Designing a nanobody against a MoaD/ThiS family protein

The surface this nanobody covers combines strand faces, the edge of a helix and loops, including a proline-containing stretch near the end of the chain. It belongs to a MoaD/ThiS family protein from Winogradskyella, possibly one domain of it. All structures and outcomes here are computed predictions, and none comes from an experiment.

Target sequence: MAVIKYYGAIAEAVKCSEEQMAVADLNISDCMALLKEKYNLHALEVSIALNQNLVEMDSTIKLTDSDEIALLPPFAGG

Starting nanobody: DVQLVESGGGLVNPGGSLRLSCAASGRTISTDIVGWFRQAPGKEREFVVAIIDEDFSLDAVSLEGRFTISRDNAKNTVYLQINSLRPEDTAVYYCASQRNDYYKFGFRLEDFPYWGQGTLVTVSS

In silico complex, binder last:
Amino acid sequence: MAVIKYYGAIAEAVKCSEEQMAVADLNISDCMALLKEKYNLHALEVSIALNQNLVEMDSTIKLTDSDEIALLPPFAGG
Amino acid sequence: DVQLVESGGGLVNPGGSLRLSCAASGRTISTDIVGWFRQAPGKEREFVVAIIDEDFSLDAVSLEGRFTISRDNAKNTVYLQINSLRPEDTAVYYCASQRNDYYKFGFRLEDFPYWGQGTLVTVSS
């Protein structure tokens, strides 16, 4: 199972800092949609990292059970 | 008063390396979220890398693993190792820190109350 880590206000909303999740056949976009519905995160601005690298929320990168996903507060960017 | 002082910038050839330092005084930054940002001429300041806790650092994907952040708590200092330098890495590099308030932090410029004055890295041909 992949590891999901929550930071900042997202961790407060989810009420935990990490969990494991089955991600077979999911991509980043699928995973984000599921988590946003599960924890009602629609009002929060969220950035996402895959294996400690920032990725786009709508990314179609497929996930594996060895992946670590982090939901983070938003970043400065151009 | 809290001060962050960056050093280690300079002129370097493409393919070279530099280690930038961010030394803190007036505050212990060992448990802070510390980030490096950069601003190229005519561009907005952008995120480079941050260390969030001992087991988690976070890179901008566009940097291809060329930037490594580390922390020396005994010296109250954070380092940025920059390898395989390219002309597009030319920028003023800023160290910034904020308290790790578990639920209340972010990575926008306004989320960091403490900033250094920057150190210039110039990569020439």

Numbering runs sequentially along each chain, without an antibody scheme. Mutations are always in the binder, and each trial modifies and is compared with the incumbent, the best design so far.

Problem. Could Asp59Asn, in CDR2, cost the binder some of its grip?

Solution. No, the predicted grip tightens, and this variant becomes the incumbent. Both residues form backbone hydrogen bonds with target Gln52 and Leu54. Asparagine, whose amide can donate a hydrogen bond, adds one to the Gln52 backbone, which may explain the gain.

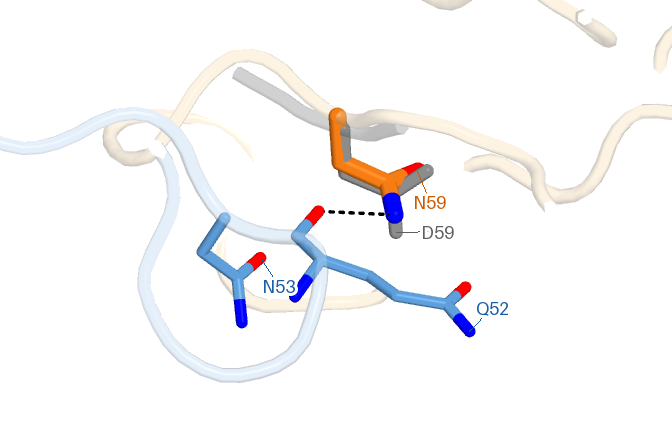
Asp59Asn beside target Gln52 and Asn53, with the old side chain gray, the new one orange and target residues blue. Each close-up shows one of several predicted models, with close polar atoms joined by dashes; some don't hold up in repeat predictions, and the text doesn't count them.

Problem. Does combining Ile52Gly in CDR2 with Tyr103Arg in CDR3 gain or lose affinity?

Solution. It loses predicted affinity. In the incumbent, Ile52 rests on target Tyr7, while Tyr103 lies against target Gly8, Ala11 and Glu12 and bonds backbone to backbone with Ala9. The variant has no reliable placement, so its contacts cannot apportion the blame.

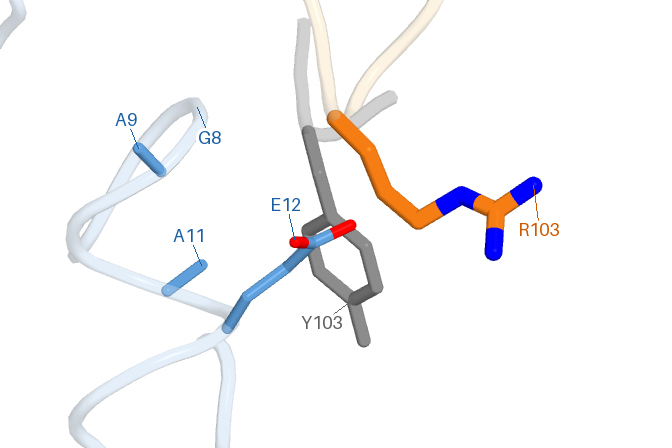
Tyr103Arg with target Gly8, Ala9, Ala11 and Glu12.

Problem. Should Tyr103Arg on its own be avoided?

Solution. Yes, modelled binding drops. Arginine still touches target Glu12 but gives up Gly8, Ala11 and the backbone bond to Ala9. A flat ring probably covers these small residues at the helix edge better than a flexible, charged chain.

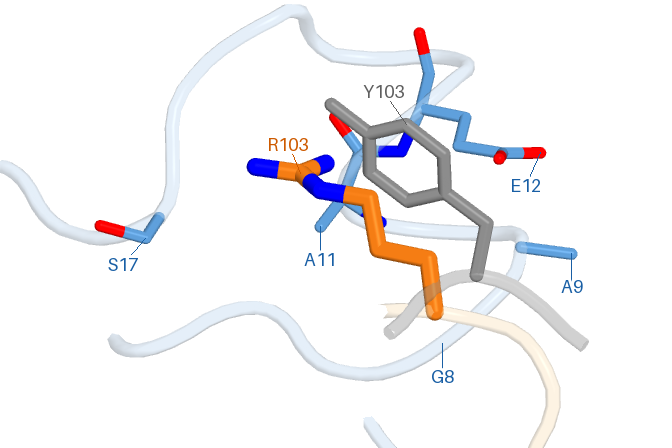
Tyr103Arg near target Gly8, Ala9, Ala11, Glu12 and Ser17.

Problem. Could Phe56Met in CDR2, with Tyr103Leu and Phe107Ile in CDR3, loosen the grip?

Solution. Yes, it is predicted to loosen. Besides the ring at 103, this removes Phe56 from target Tyr7, Gln52 and Ala70, and Phe107 from target Leu72, Pro73 and Phe75. The replacements are hydrophobic but differently shaped. The complex is too uncertain to single out a cause.

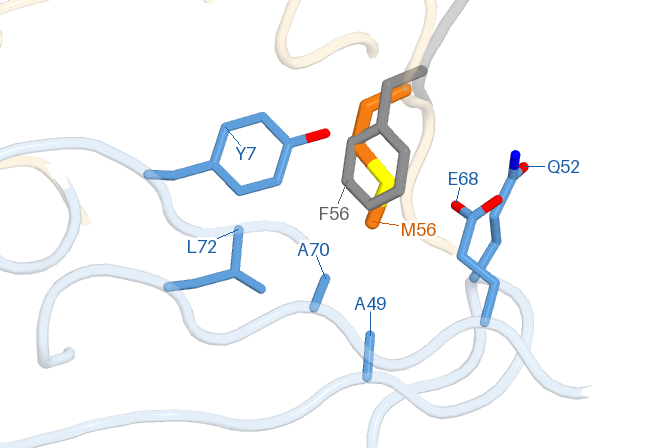
Phe56Met among target Tyr7, Gln52, Ala70 and Leu72.

Problem. Does the Tyr103Lys variant gain or lose affinity?

Solution. It loses computed affinity. Lysine touches target Glu12 and forms a salt bridge with it, but sheds the same contacts as arginine. Pairing charges apparently cannot repay the lost coverage.

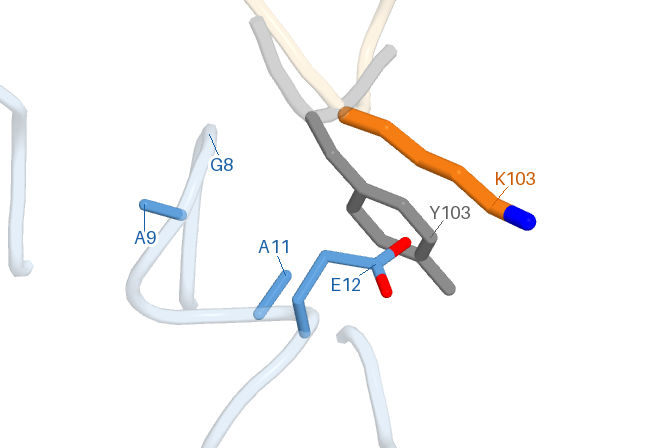
Tyr103Lys with target Gly8, Ala9, Ala11 and Glu12.

Problem. Should the CDR3 combination Tyr102Phe, Gly106Tyr and Leu109Asp be avoided?

Solution. Yes, predicted binding falls. Positions 102 and 106 previously only grazed the target. Now Phe102 meets target Gly8 and Glu12 and bonds to the Ala9 backbone, Tyr106 meets Pro74, and binder Phe56 reaches Leu72. However, Asp109 abandons leucine's contact with target Ala76, binder Ile52 leaves Tyr7, and binder Tyr103 leaves Gly8 and Ala11. The new contacts seem to displace more useful ones.

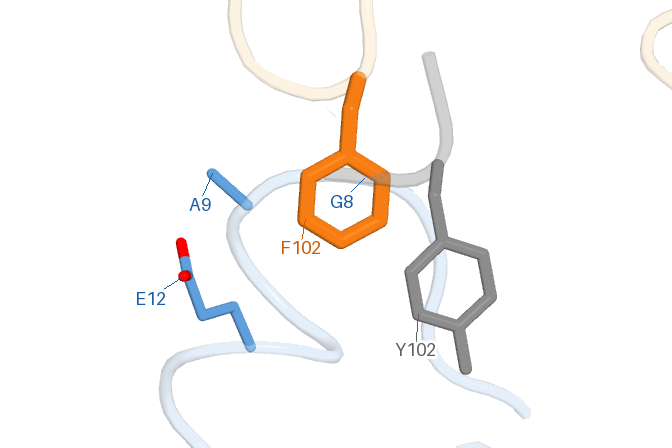
Tyr102Phe beside target Gly8, Ala9 and Glu12.

Problem. Could Tyr102Trp weaken the binder's hold?

Solution. Yes, the modelled hold weakens. Tyrosine only brushed target Gly8, whereas tryptophan reaches Ala11 and Ser17. Binder Tyr103 meanwhile loses Gly8, suggesting that the larger ring disturbs its neighbor.

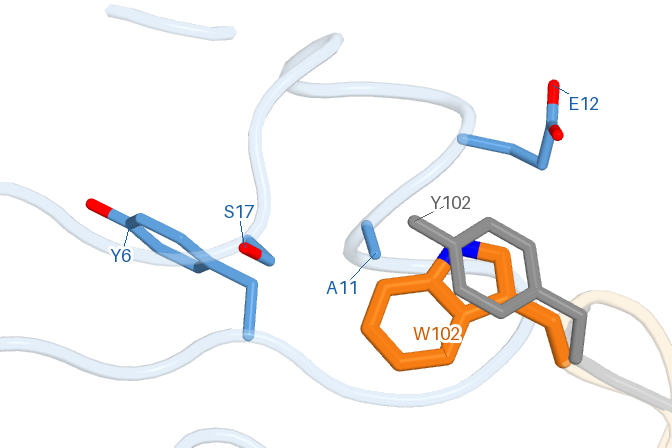
Tyr102Trp near target Tyr6, Ala11, Glu12 and Ser17.

Problem. Does combining Leu58Val and Asn59Asp in CDR2 with Phe107Leu gain or lose affinity?

Solution. It gains a great deal of predicted affinity and becomes the incumbent. Val58 keeps target Leu54 and Leu72 but releases Gln52 and Phe75. Leu107 keeps target Phe75 and the backbone bonds to Pro74 and Ala76, releasing Leu72 and Pro73. Binder Arg108 gains Phe75, while the restored Asp59 lacks asparagine's extra bond and binder Ser57 loses a bond to Gln52. These mostly lost contacts do not explain the gain. Smaller side chains may seat better, but no single mutation can be credited.

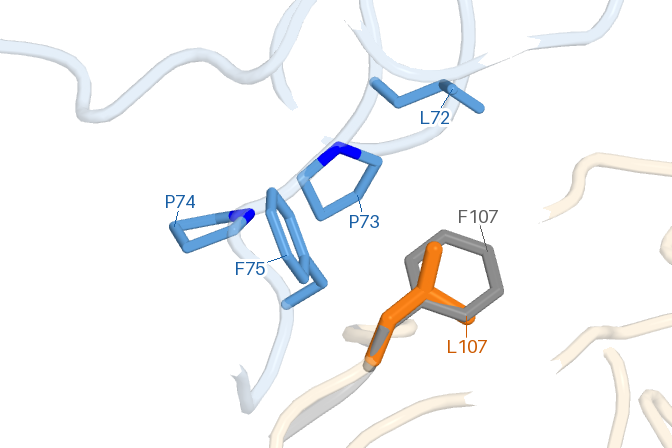
Phe107Leu against target Leu72, Pro73, Pro74 and Phe75.

Problem. Should Phe56Tyr be avoided?

Solution. No, it boosts predicted binding and joins the incumbent. The ring still rests on target Tyr7, Gln52 and Ala70, and binder Ser57 now hydrogen-bonds to Gln52. The added hydroxyl has no evident partner, so its benefit may be indirect.

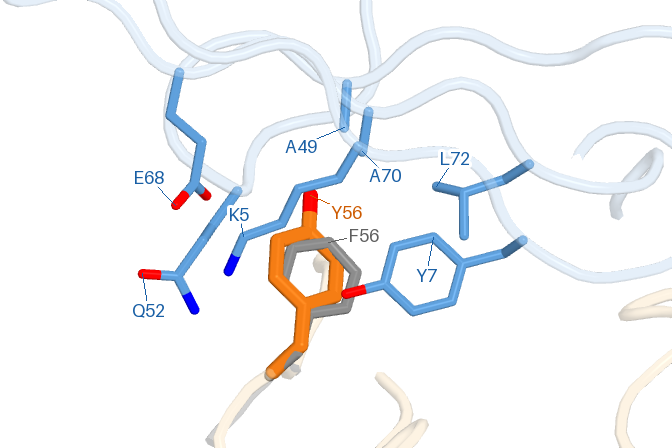
Phe56Tyr among target Lys5, Tyr7, Gln52, Glu68 and Ala70.

Problem. Could Asp59Ala cost the binder some grip?

Solution. No, the computed grip stays about the same, and the incumbent keeps Asp59. Alanine preserves the backbone bonds to target Gln52 and Leu54, which suggests that the carboxylate contributes little.

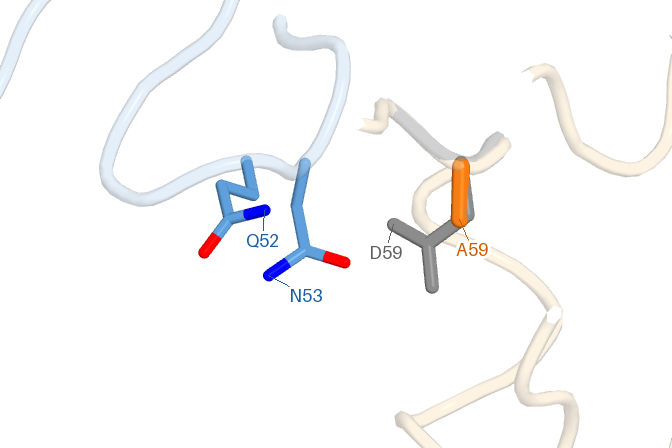
Asp59Ala beside target Gln52 and Asn53.

Problem. Does a variant carrying Ile52Asp, Gly106Pro and Leu107Thr gain or lose affinity?

Solution. It loses predicted affinity heavily and has no dependable pose. Polar groups replace hydrophobic ones that faced target Tyr7 and Phe75, and proline constrains CDR3 where glycine skimmed target Pro73 and Pro74. Any of these could contribute.

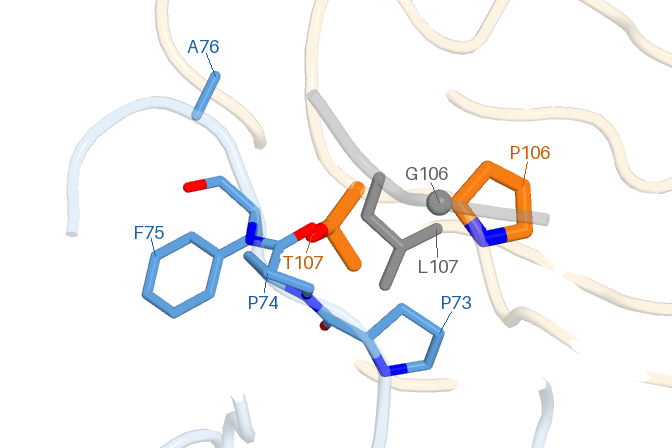
Leu107Thr and Gly106Pro, laid onto the earlier design's pose, with target Pro73 through Ala76.

Problem. Should Ile52Tyr, Asp59Glu and Leu107Arg together be avoided?

Solution. Yes, predicted binding drops sharply. The binder residues facing target Tyr7, Leu54 and Phe75 all grow, and a charge replaces the leucine against Phe75. Crowding or charge burial is plausible, but the variant cannot be placed well enough to tell.

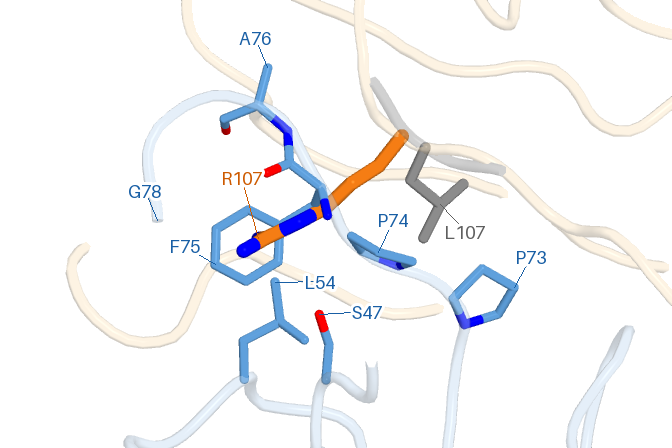
Leu107Arg, laid onto the earlier design's pose, with target Leu54 and Pro73 through Ala76.

Problem. Could Arg108Phe, in CDR3, loosen the grip?

Solution. Yes, the modelled grip loosens greatly. Phenylalanine keeps target Pro74 and Phe75 and adds Ala76, but forfeits the salt bridge to Glu45 and the backbone bond to Pro74. Binder framework residue Phe47 also loses its backbone bond to Ala76. Arginine probably suits this site because its chain packs while its tip pairs with the acid.

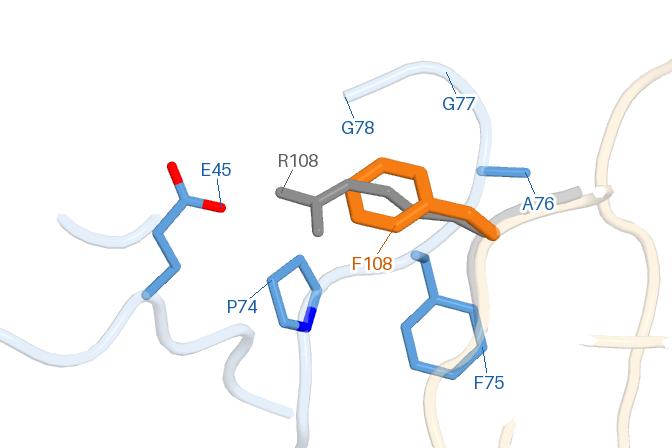
Arg108Phe with target Glu45, Pro74, Phe75 and Ala76.

Problem. Does combining Tyr102Lys, Tyr103Leu and Gly106Leu gain or lose affinity?

Solution. It loses much of its predicted affinity. Lys102 and Leu106, like their predecessors, hardly meet the target, and Leu103 retains only target Glu12. Binder Asp59 gains a hydrogen bond to target Asn53, but binder Arg108 loses its bonds to Glu45 and Pro74, and binder Phe47 its bond to Ala76. The disturbance seems to spread well beyond the mutations.

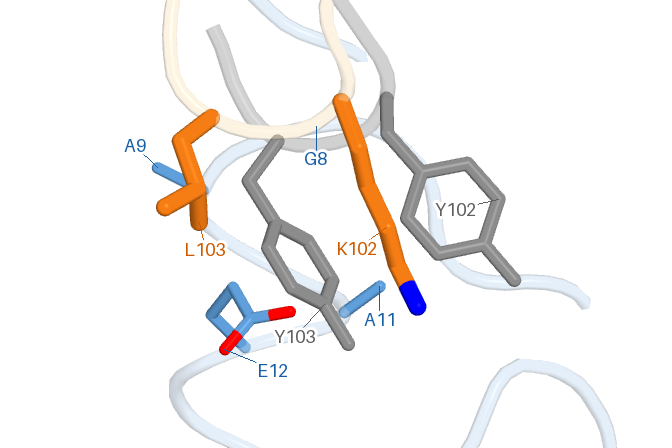
Tyr103Leu and Tyr102Lys near target Gly8, Ala9, Ala11 and Glu12.

Problem. Should Ile52Val with Leu109Ser be avoided?

Solution. Yes, computed binding declines. Valine still meets target Tyr7, and binder Tyr56 gains Lys5. Serine, however, lets go of target Ala76, as aspartate did, and binder Phe47 loses its bond there. Position 109 is the likelier cause, though it is not tested alone.

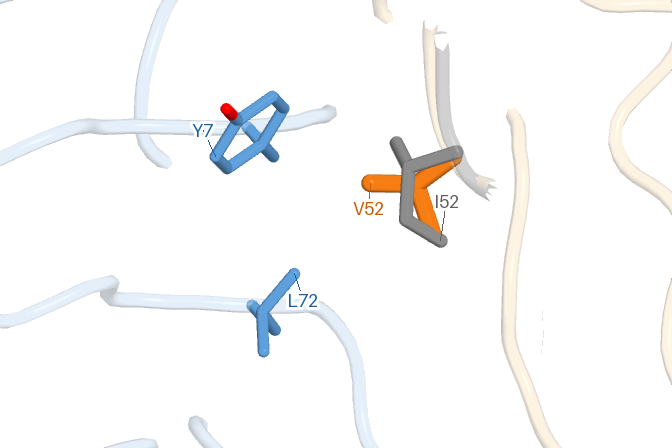
Ile52Val beside target Tyr7 and Leu72.

Problem. Could Asp59Ser, with Phe105Trp in CDR3, cost the binder some grip?

Solution. No, the predicted grip tightens, making this the incumbent. Ser59 keeps the backbone bonds to target Gln52 and Leu54, and Trp105 covers target Tyr7, Gly8 and Pro73, as phenylalanine did. A broader ring may fit more snugly, but unchanged partners leave the gain unexplained, and neither mutation is isolated.

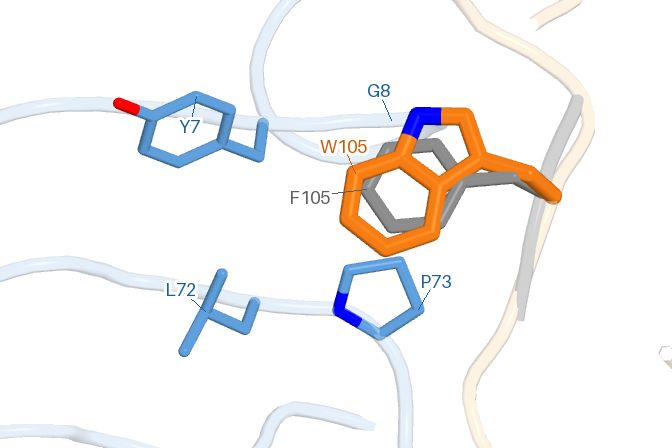
Phe105Trp against target Tyr7, Gly8, Leu72 and Pro73.

That variant is the best overall, carrying Phe56Tyr, Leu58Val, Asp59Ser, Phe105Trp and Phe107Leu. It is predicted to bind far better than the starting nanobody, through a confidently modelled interface.

Final nanobody: DVQLVESGGGLVNPGGSLRLSCAASGRTISTDIVGWFRQAPGKEREFVVAIIDEDYSVSAVSLEGRFTISRDNAKNTVYLQINSLRPEDTAVYYCASQRNDYYKWGLRLEDFPYWGQGTLVTVSS

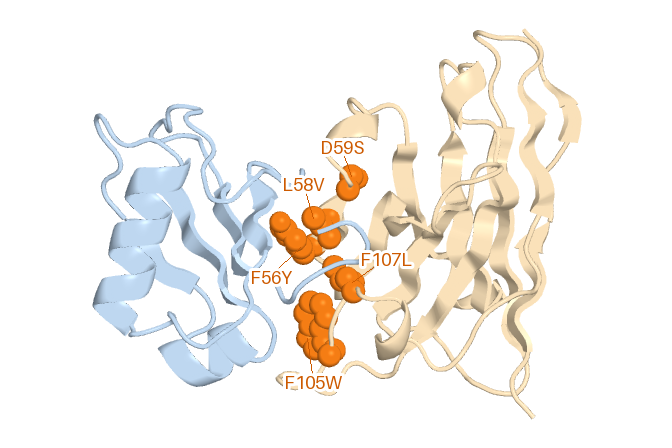
The whole final complex, with the target pale blue, the binder pale orange and side chains that differ from the start as orange spheres.

The predictions favor aromatic rings at binder positions 56, 103 and 105, covering target Tyr7, Gly8 and the helix edge. They favor Arg108 facing target Glu45, and moderately sized hydrophobic side chains at binder 52, 58, 107 and 109, against target Tyr7, Leu54, Leu72, Phe75 and Ala76, although that evidence comes from combined mutations. Binder framework residues Phe37, Phe47 and Val61 complete the hydrophobic cover. Binder position 59 works mainly through its backbone and tolerates several small side chains.

The predictions argue against trading the ring at binder 103 for a positive charge, replacing Arg108 with phenylalanine, or putting tryptophan at 102. More tentatively, they discourage polar residues at binder 107 and 109 and replacing Gly106.